The starting design is a 64-residue minibinder with three helices. Its target is a GreA/GreB C-terminal domain-containing transcription elongation factor from Verrucomicrobiaceae, possibly a single domain of that protein.

Target sequence: MNLHSISYYDHVTLRPLNVLGALHEPDITIQVVPGHEADAEHGRISAEAPLGRAILRKRSGDTITIQVRDQSISMRILAVERPGETHDEQMIAVAA

Starting design: MTEEEEKKAPEEAVKIVDKNAKTKSFKEVLKMVREYNKKNGVTKKVQNDIESVFVAYFHFLRSQ

Predicted complex (target, then binder):
């Protein structure tokens, strides 16, 4: 289990939760970034924006909720990965 | 941008998603949201807020 709190530049995998309880959607992956680097087309979400604020300081396994008009949208945090901290990425240089 | 405009901006993104999420791709709908934001002169901060809501709502609707 990943116990690290989500911080800037982490890649966060989310699963939308259906209000009817069905989990049939593909996971999405976003990166939490400073606002000037935000680009939703490439999955970079501002830490100061609603989705980013909801994710920041959470951990893998947490559920977040975002208000959209009069509706609550919930997502499960499935995984958190920090750039350059994965052992697999560091091992790539050895395999050449 | 006034407080009232800041409260309305996410609602407009939601309306765009409501109308288009079933027939258009993520990138196509995001482009529509961005064109709306450009026409209305929103700040980068407001644009970021709107796009954050867009990502969450678009994927929520596709789960249905």
């Amino acid at each position: 289990m990943n116990l690290h709190s989500i911080s800037y530049y982490d890649h966060v995998t989310l699963r939308p939760l259906n209000v009817l309880g069905a989990l049939h959607e593909p996971d999405i992956t976003i990166q939490v970034v400073p606002g000037h680097e935000a680009d939703a087309e490439h999955g970079r979400i501002s830490a100061e924006a609603p989705l980013g604020r909801a994710i920041l300081r959470k951990r893998s396994g947490d559920t977040i909720t975002i208000q959209v008009r009069d509706q609550s949208i919930s997502m499960r945090i499935l995984a958190v990965e920090r750039p350059g901290e994965t052992h697999d990425e560091q091992m790539i240089a050895v395999a050449a | 941008m006034t407080e009232e405009e800041e409260k309305k901006a996410p609602e407009e993104a939601v309306k765009i998603v409501d109308k288009n999420a079933k027939t258009k791709s993520f990138k196509e709908v995001l482009k529509m949201v961005r064109e709306y934001n450009k026409k209305n002169g929103v700040t980068k901060k407001v644009q970021n807020d709107i796009e954050s809501v867009f990502v969450a709502y678009f994927h929520f609707l596709r789960s249905q």

All structures and changes in binding described here come from computation, not from measurement.

The binder's third helix runs across the target, from polar contacts near target Gly35 and Ala38 to a hydrophobic stretch that includes target Pro50, Leu51, Val68 and Ile73. The second helix rests against an acidic target loop, Asp39 to Glu41, while the first reaches target Val68 and Arg69.

Each trial makes one or two swaps in the incumbent, the best design so far. Residues belong to the binder unless marked as the target's.

## Trial 1: Lys44 to Ala

Lys44, on the third helix, leans on target His36 and hydrogen-bonds to the backbone of target Ala38. Set the Ala variant against the incumbent, and they are predicted to bind the same. Alanine makes no lasting contact, which suggests that the lysine's interactions add little. The starting design stays.

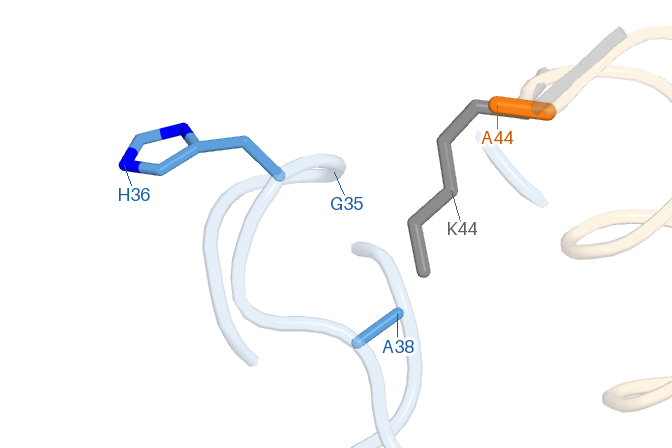
Lys44 to Ala, with the old side chain gray, the new one orange, and target Gly35, His36 and Ala38 blue. The close-ups each come from a single predicted structure, whose polar contacts are dashed; the text follows the consensus of the predictions, so the two can differ.

## Trial 2: Val14 to Leu and Phe58 to Tyr

Val14, on the first helix, touches target Val68 and Arg69; Phe58, on the third, has no regular partner on the target. With both swaps, the binder is expected to bind more strongly, and it becomes the incumbent.

Leu14 keeps the same neighbours, and Tyr58 stays off the interface. Elsewhere, Glu11 and Lys27 gain salt bridges to target Arg69 and Glu41 respectively, and Ala56 meets target Ile66, while contacts with target Ile45 and Glu25 drop away. The helices may seat better, but neither swap can be credited alone.

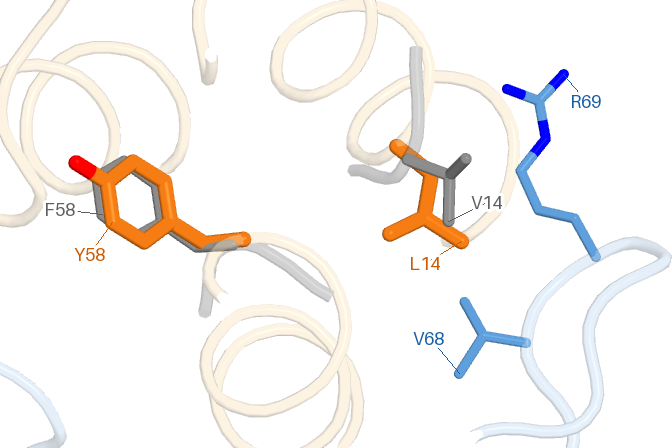
Val14 to Leu and Phe58 to Tyr, with target Val68 and Arg69.

## Trial 3: Phe60 to Tyr

Late in the incumbent's third helix, Phe60 lies against target Asn18, Gln71 and Ile73. The binder with Tyr here is a comparable predicted hit, so Phe60 stays. The ring keeps its neighbours and adds a hydrogen bond to target Gln71. Such a bond may only repay the cost of taking the polar groups out of water.

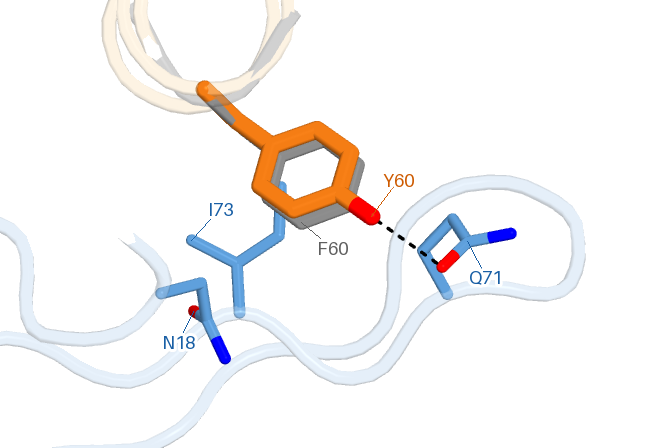
Phe60 to Tyr, with target Asn18, Gln71 and Ile73.

## Trial 4: Leu14 to Asp

Leu14 rests on target Val68 and Arg69. Carrying Asp instead, the binder forms a modelled interaction that matches the incumbent's, and Leu14 is retained. Aspartate leaves target Val68 and forms a salt bridge with target Arg69, which loses its bridge to Glu11. One charge pair seems to replace another, and a hydrophobic side chain appears optional here.

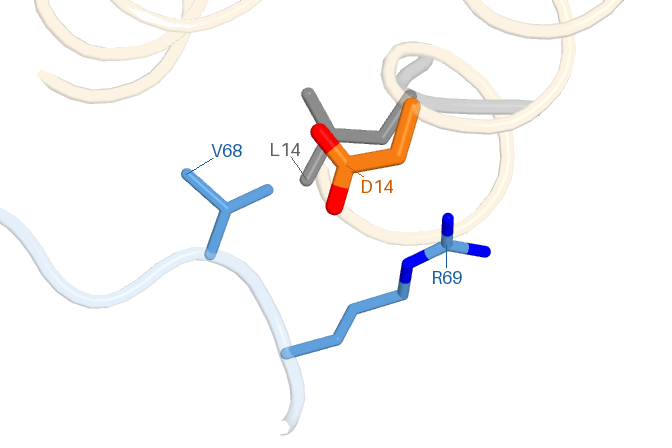
Leu14 to Asp, beside target Val68 and Arg69.

## Trial 5: Leu14 to Gln and Phe60 to Leu

Leu14 touches target Val68 and Arg69, and Phe60 covers target Asn18, Gln71 and Ile73. Swapping them for Gln and Leu would seem to leave predicted affinity lower, and the pair is dropped.

Gln14 reaches only target Arg69, and Leu60 only target Ile73. Tyr57 parts from target Arg69, and Gln64 from target Asn18 and Leu20. Since position 14 tolerates Asp, losing the broad aromatic ring is the likelier cause, though this trial cannot separate the swaps.

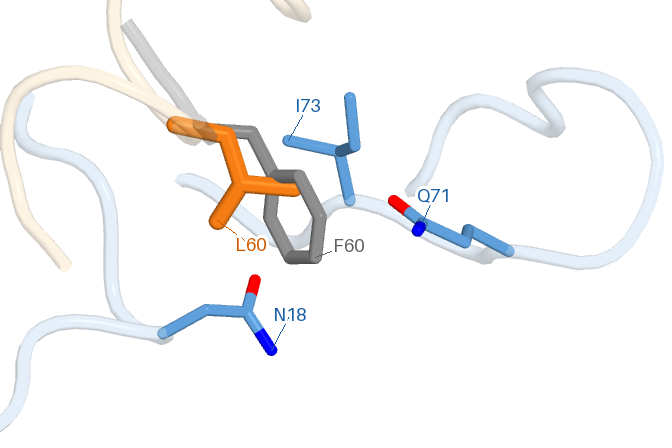
Phe60 to Leu, with target Asn18, Gln71 and Ile73.

## Trial 6: Glu51 to Ala

Glu51, on the third helix, touches target Ala40 and hydrogen-bonds to its backbone. The Ala variant and the incumbent are computed to bind alike, so Glu51 stays. Alanine only grazes target Ala40 and Ile45, and Arg34 loses its salt bridge to target Asp39. Gains elsewhere, including a hydrogen bond from Tyr57 to target Arg69, may compensate.

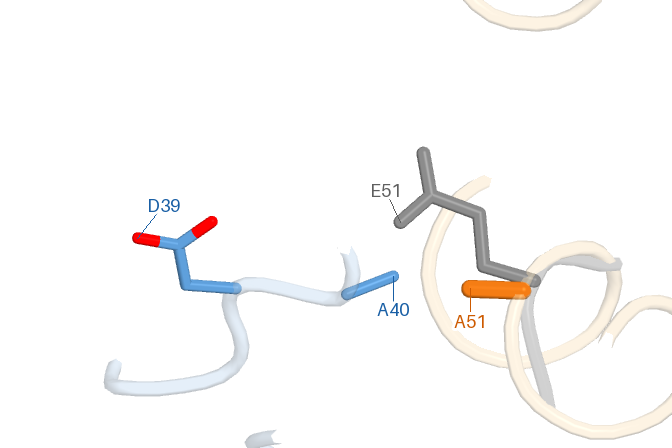
Glu51 to Ala, near target Asp39 and Ala40.

## Trial 7: Ser63 to Asn

Ser63, at the end of the third helix, touches target Val19 and shares a backbone hydrogen bond with target Leu20. If it becomes Asn, the binder is expected to bind just as strongly. The contact with target Val19 goes, but the backbone bond, which needs no particular side chain, survives and may explain the tolerance. Ser63 stays.

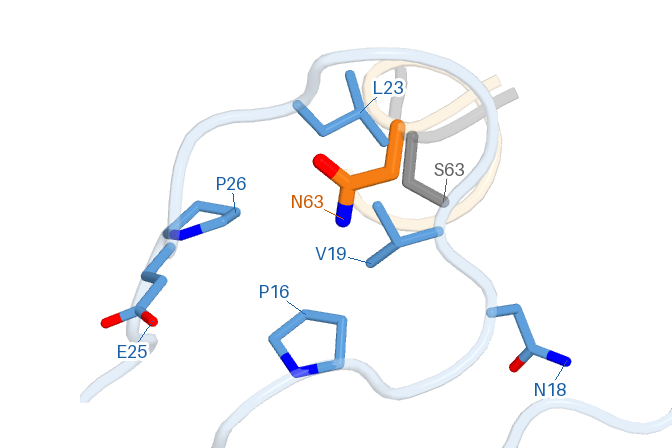
Ser63 to Asn, with nearby target residues including Asn18, Val19 and Glu25.

## Trial 8: Ala56 to Arg

Ala56, midway along the third helix, faces target Ile66 and Ile73. The binder with Arg here is a far weaker predicted hit than the incumbent and is set aside. No reliable bound arrangement emerges, so there are no new contacts to read. A long, charged side chain probably cannot fit where a methyl group meets a hydrophobic surface.

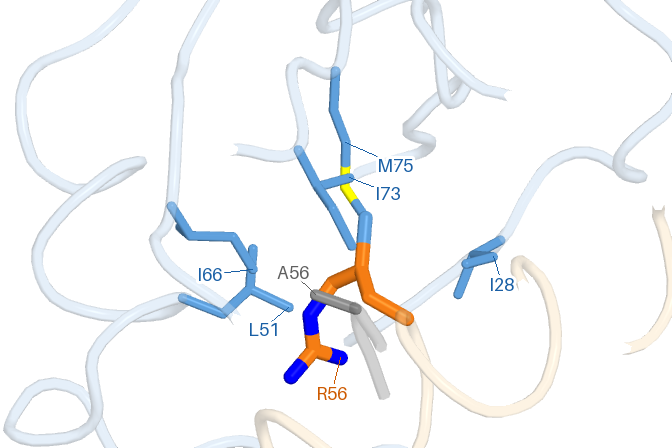
Ala56 to Arg, with target Ile28, Leu51, Ile66, Ile73 and Met75.

## Trial 9: Val33 to Ile

Val33, on the second helix, makes no persistent contact with the target. Carrying Ile there, the binder forms a stronger predicted interaction and becomes the incumbent.

Ile33 also stays clear of the target, and some contacts disappear, including the salt bridge from Lys27 to target Glu41. The contacts do not explain the gain; better packing within the binder is one possibility.

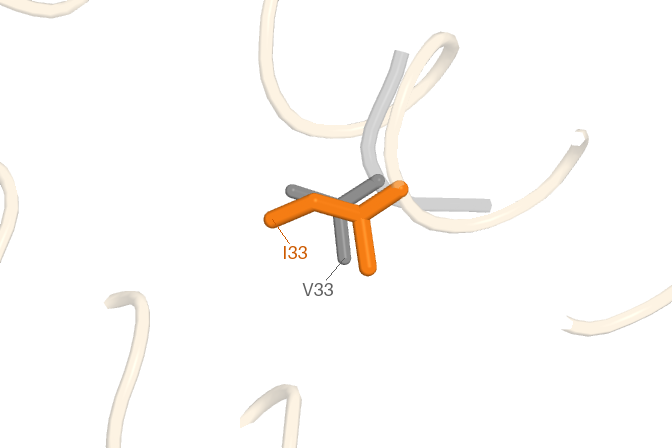
Val33 to Ile, with no target residue close enough to draw.

## Trial 10: Gly41 to Lys

Gly41 sits in the loop between the second and third helices, off the interface. Swapping it for Lys appears to leave computed affinity where it was. Lysine finds no target partner either, which probably explains the indifference. Gly41 is retained.

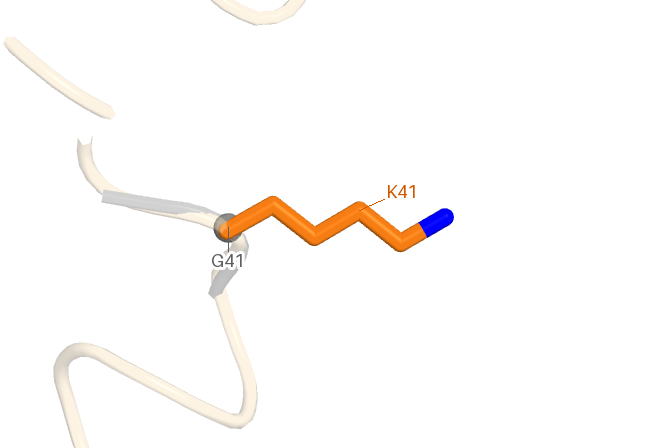
Gly41 to Lys, with no target residue within drawing range.

## Trial 11: Asp18 to Glu and Phe26 to Ser

Asp18, on the first helix, forms a salt bridge with target Arg69, while Phe26, on the second, just brushes target Ala40 and Glu41. Compared with the incumbent, the double variant is predicted to bind the same, and is not kept.

Glu18 preserves the bridge, Ser26 has no stable contact, and Lys27 slips off target Glu41. Either acid seems to serve at position 18, and the ring at 26 looks dispensable.

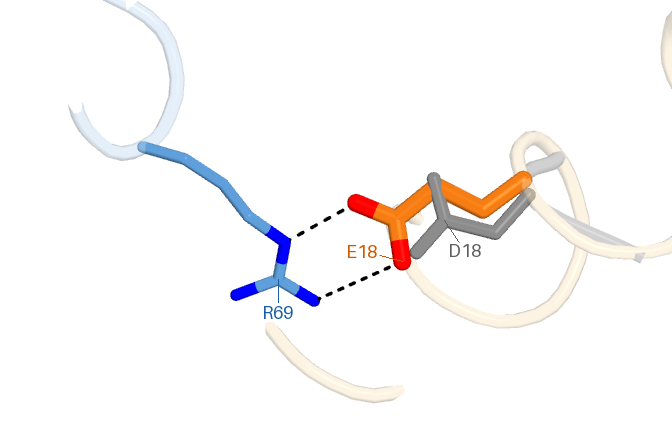
Asp18 to Glu, beside target Arg69.

## Trial 12: Leu30 to Met and Asn48 to His

Leu30, on the second helix, lies against target Ala40 and Glu41. Asn48, on the third, hydrogen-bonds to the backbone of target Gly35 and touches target Ser46. Given both swaps, the binder is expected to bind less strongly, so the incumbent stands.

Met30 keeps leucine's neighbours, although Lys27 leaves target Glu41. His48 trades asparagine's contacts for packing against target Ala38. The lost hydrogen bond is a plausible cause, but neither swap is tested alone.

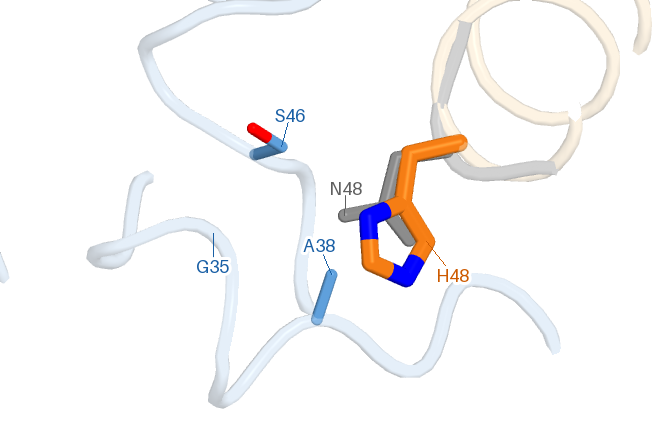
Asn48 to His, with target Gly35, Ala38 and Ser46.

## Trial 13: Asp49 to Gln and Glu51 to Asp

On the third helix, Asp49 touches target Pro50, and Glu51 hydrogen-bonds to the backbone of target Ala40. The binder with both swaps is a weaker predicted hit, and neither is carried forward.

Gln49 only skims target Ala49 and Pro50. The shorter Asp51 still touches target Ala40 but loses the hydrogen bond, as Ala51 does without penalty. Suspicion therefore falls on looser packing at 49, or on Arg34, which here loses its salt bridge to target Glu41 as well as to target Asp39.

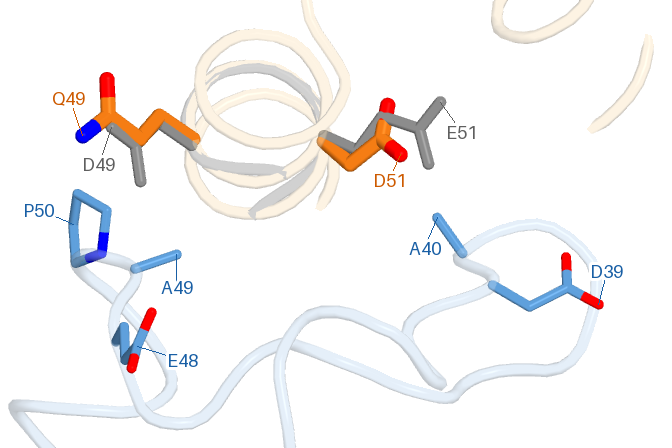
Asp49 to Gln and Glu51 to Asp, with target Asp39, Ala40, Glu48, Ala49 and Pro50.

## Trial 14: Ser52 to Gln

Ser52, on the third helix, nestles against target Ala49 and hydrogen-bonds to the backbone of target Leu51. Swapping it for Gln leaves predicted affinity far lower, so Ser52 stays.

Glutamine bonds instead to the backbone of target Arg44 and Ser46. Val55 gains packing, but Leu14, Leu30 and Arg34 lose contact with target Val68, Ala40 and Asp39 respectively. Changes across all three helices suggest that the longer side chain shifts the whole binder.

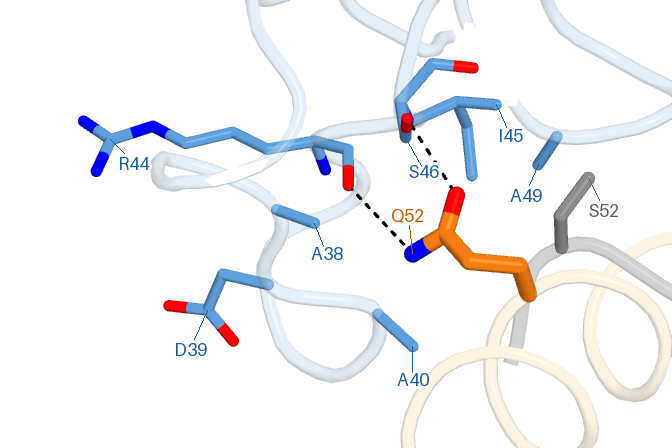
Ser52 to Gln, with target residues including Arg44, Ile45, Ser46 and Ala49.

## Trial 15: Leu14 to Trp and Ser52 to Val

Leu14 contacts target Val68 and Arg69, and Ser52 bonds to the backbone of target Leu51. Carrying Trp and Val in their place, the binder forms a far weaker modelled interaction than the incumbent, which stands.

The variant cannot be placed on the target with confidence. Valine is bulkier than serine and lacks its hydroxyl, which fits the sensitivity seen with Gln52, but the large tryptophan could also contribute.

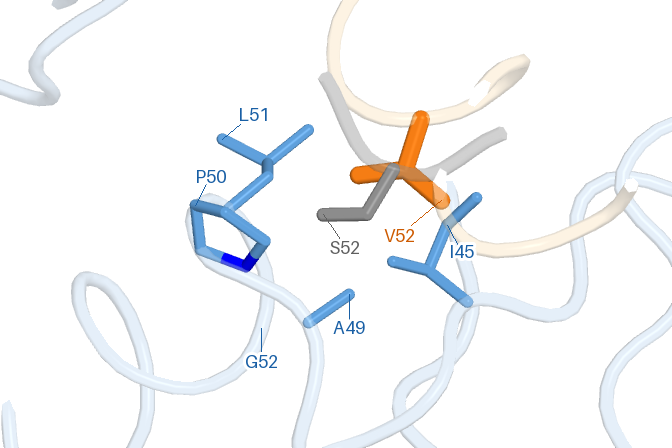
Ser52 to Val, with target Ile45, Ala49, Pro50, Leu51 and Gly52.

## Trial 16: Pro10 to Met

Pro10 lies in the first helix, with no sustained target contact. Set against the incumbent, the Met variant is predicted to bind tighter, and takes its place. Met10 does not engage the target either, so contacts offer no explanation. Proline lacks the backbone amide hydrogen that helices use for bonding, and replacing it may steady this helix.

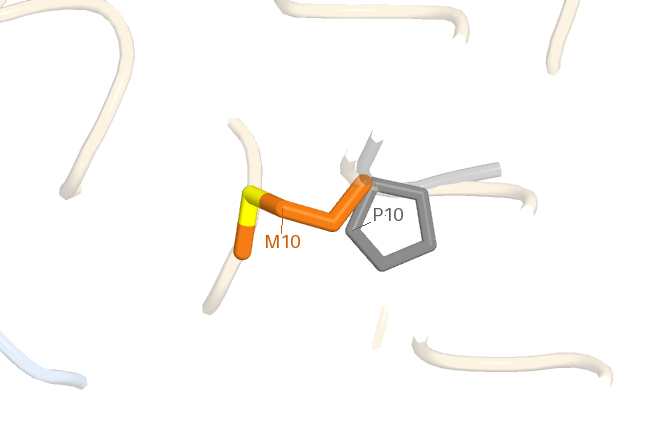
Pro10 to Met, with no target residue near enough to show.

## Trial 17: Ser63 to Leu

Ser63 now touches target Val19 and hydrogen-bonds to the backbone of target Asn18 and Leu20. With Leu instead, the binder is expected to bind just as strongly, so Ser63 stays.

Leucine loses the bond to target Asn18 but adds packing with target Pro16 and Glu25 and a backbone bond to target Gly21. Arg62 also pairs with target Glu25. Extra contacts at this edge apparently bring no net benefit.

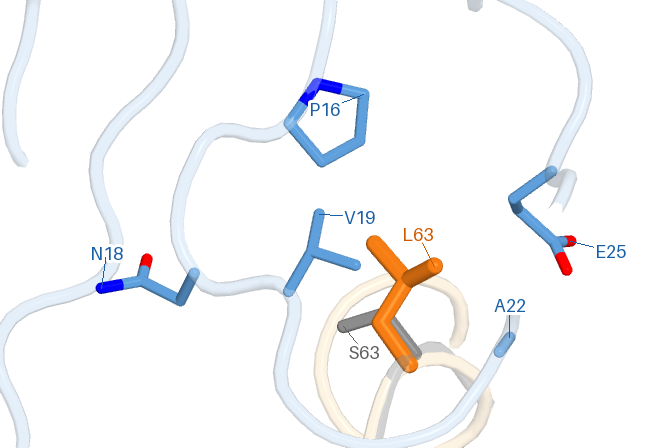
Ser63 to Leu, with target Pro16, Asn18, Val19, Ala22 and Glu25.

## The final design and what the target wants

The best design is the incumbent from trial 16. It carries Pro10 to Met, Val14 to Leu, Val33 to Ile and Phe58 to Tyr, and is predicted to bind far better than the start, with a confidently modelled interface.

Final design: MTEEEEKKAMEEALKIVDKNAKTKSFKEVLKMIREYNKKNGVTKKVQNDIESVFVAYYHFLRSQ

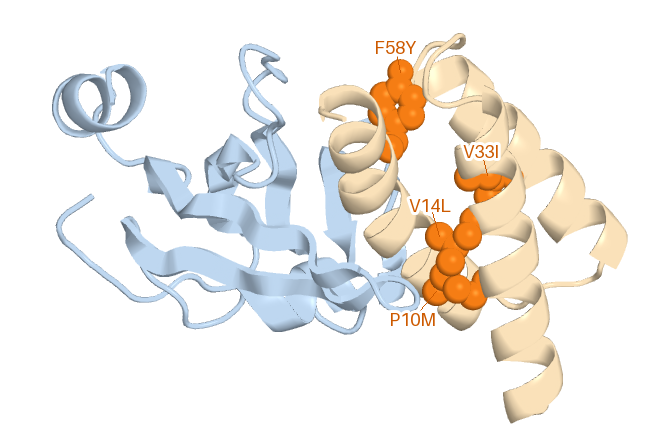
The final complex, with the target pale blue, the binder pale orange, and side chains that differ from the start as orange spheres.

The predictions favor small residues at the centre of the third helix: serine at 52, bonding to the backbone of target Leu51, and alanine at 56, facing target Ile66. Every variant enlarging either fares far worse. Val53, Val55 and Tyr57 cover the surrounding hydrophobic surface, though none is varied. An aromatic ring, Phe or Tyr, suits position 60. Asn48 and Asp49 look worth keeping, on the evidence of paired swaps only.

On the flanks, the favored designs match charges, with acids at 11 and 18 for target Arg69 and arginine at 34 for target Asp39 and Glu41. Position 14 accepts Leu or Asp, and positions 44, 51 and 63 tolerate the single swaps tried. Away from the interface, the predictions prefer Met to Pro at 10 and Ile to Val at 33, perhaps for a steadier fold. Above all, they favor keeping bulk out of positions 52 and 56.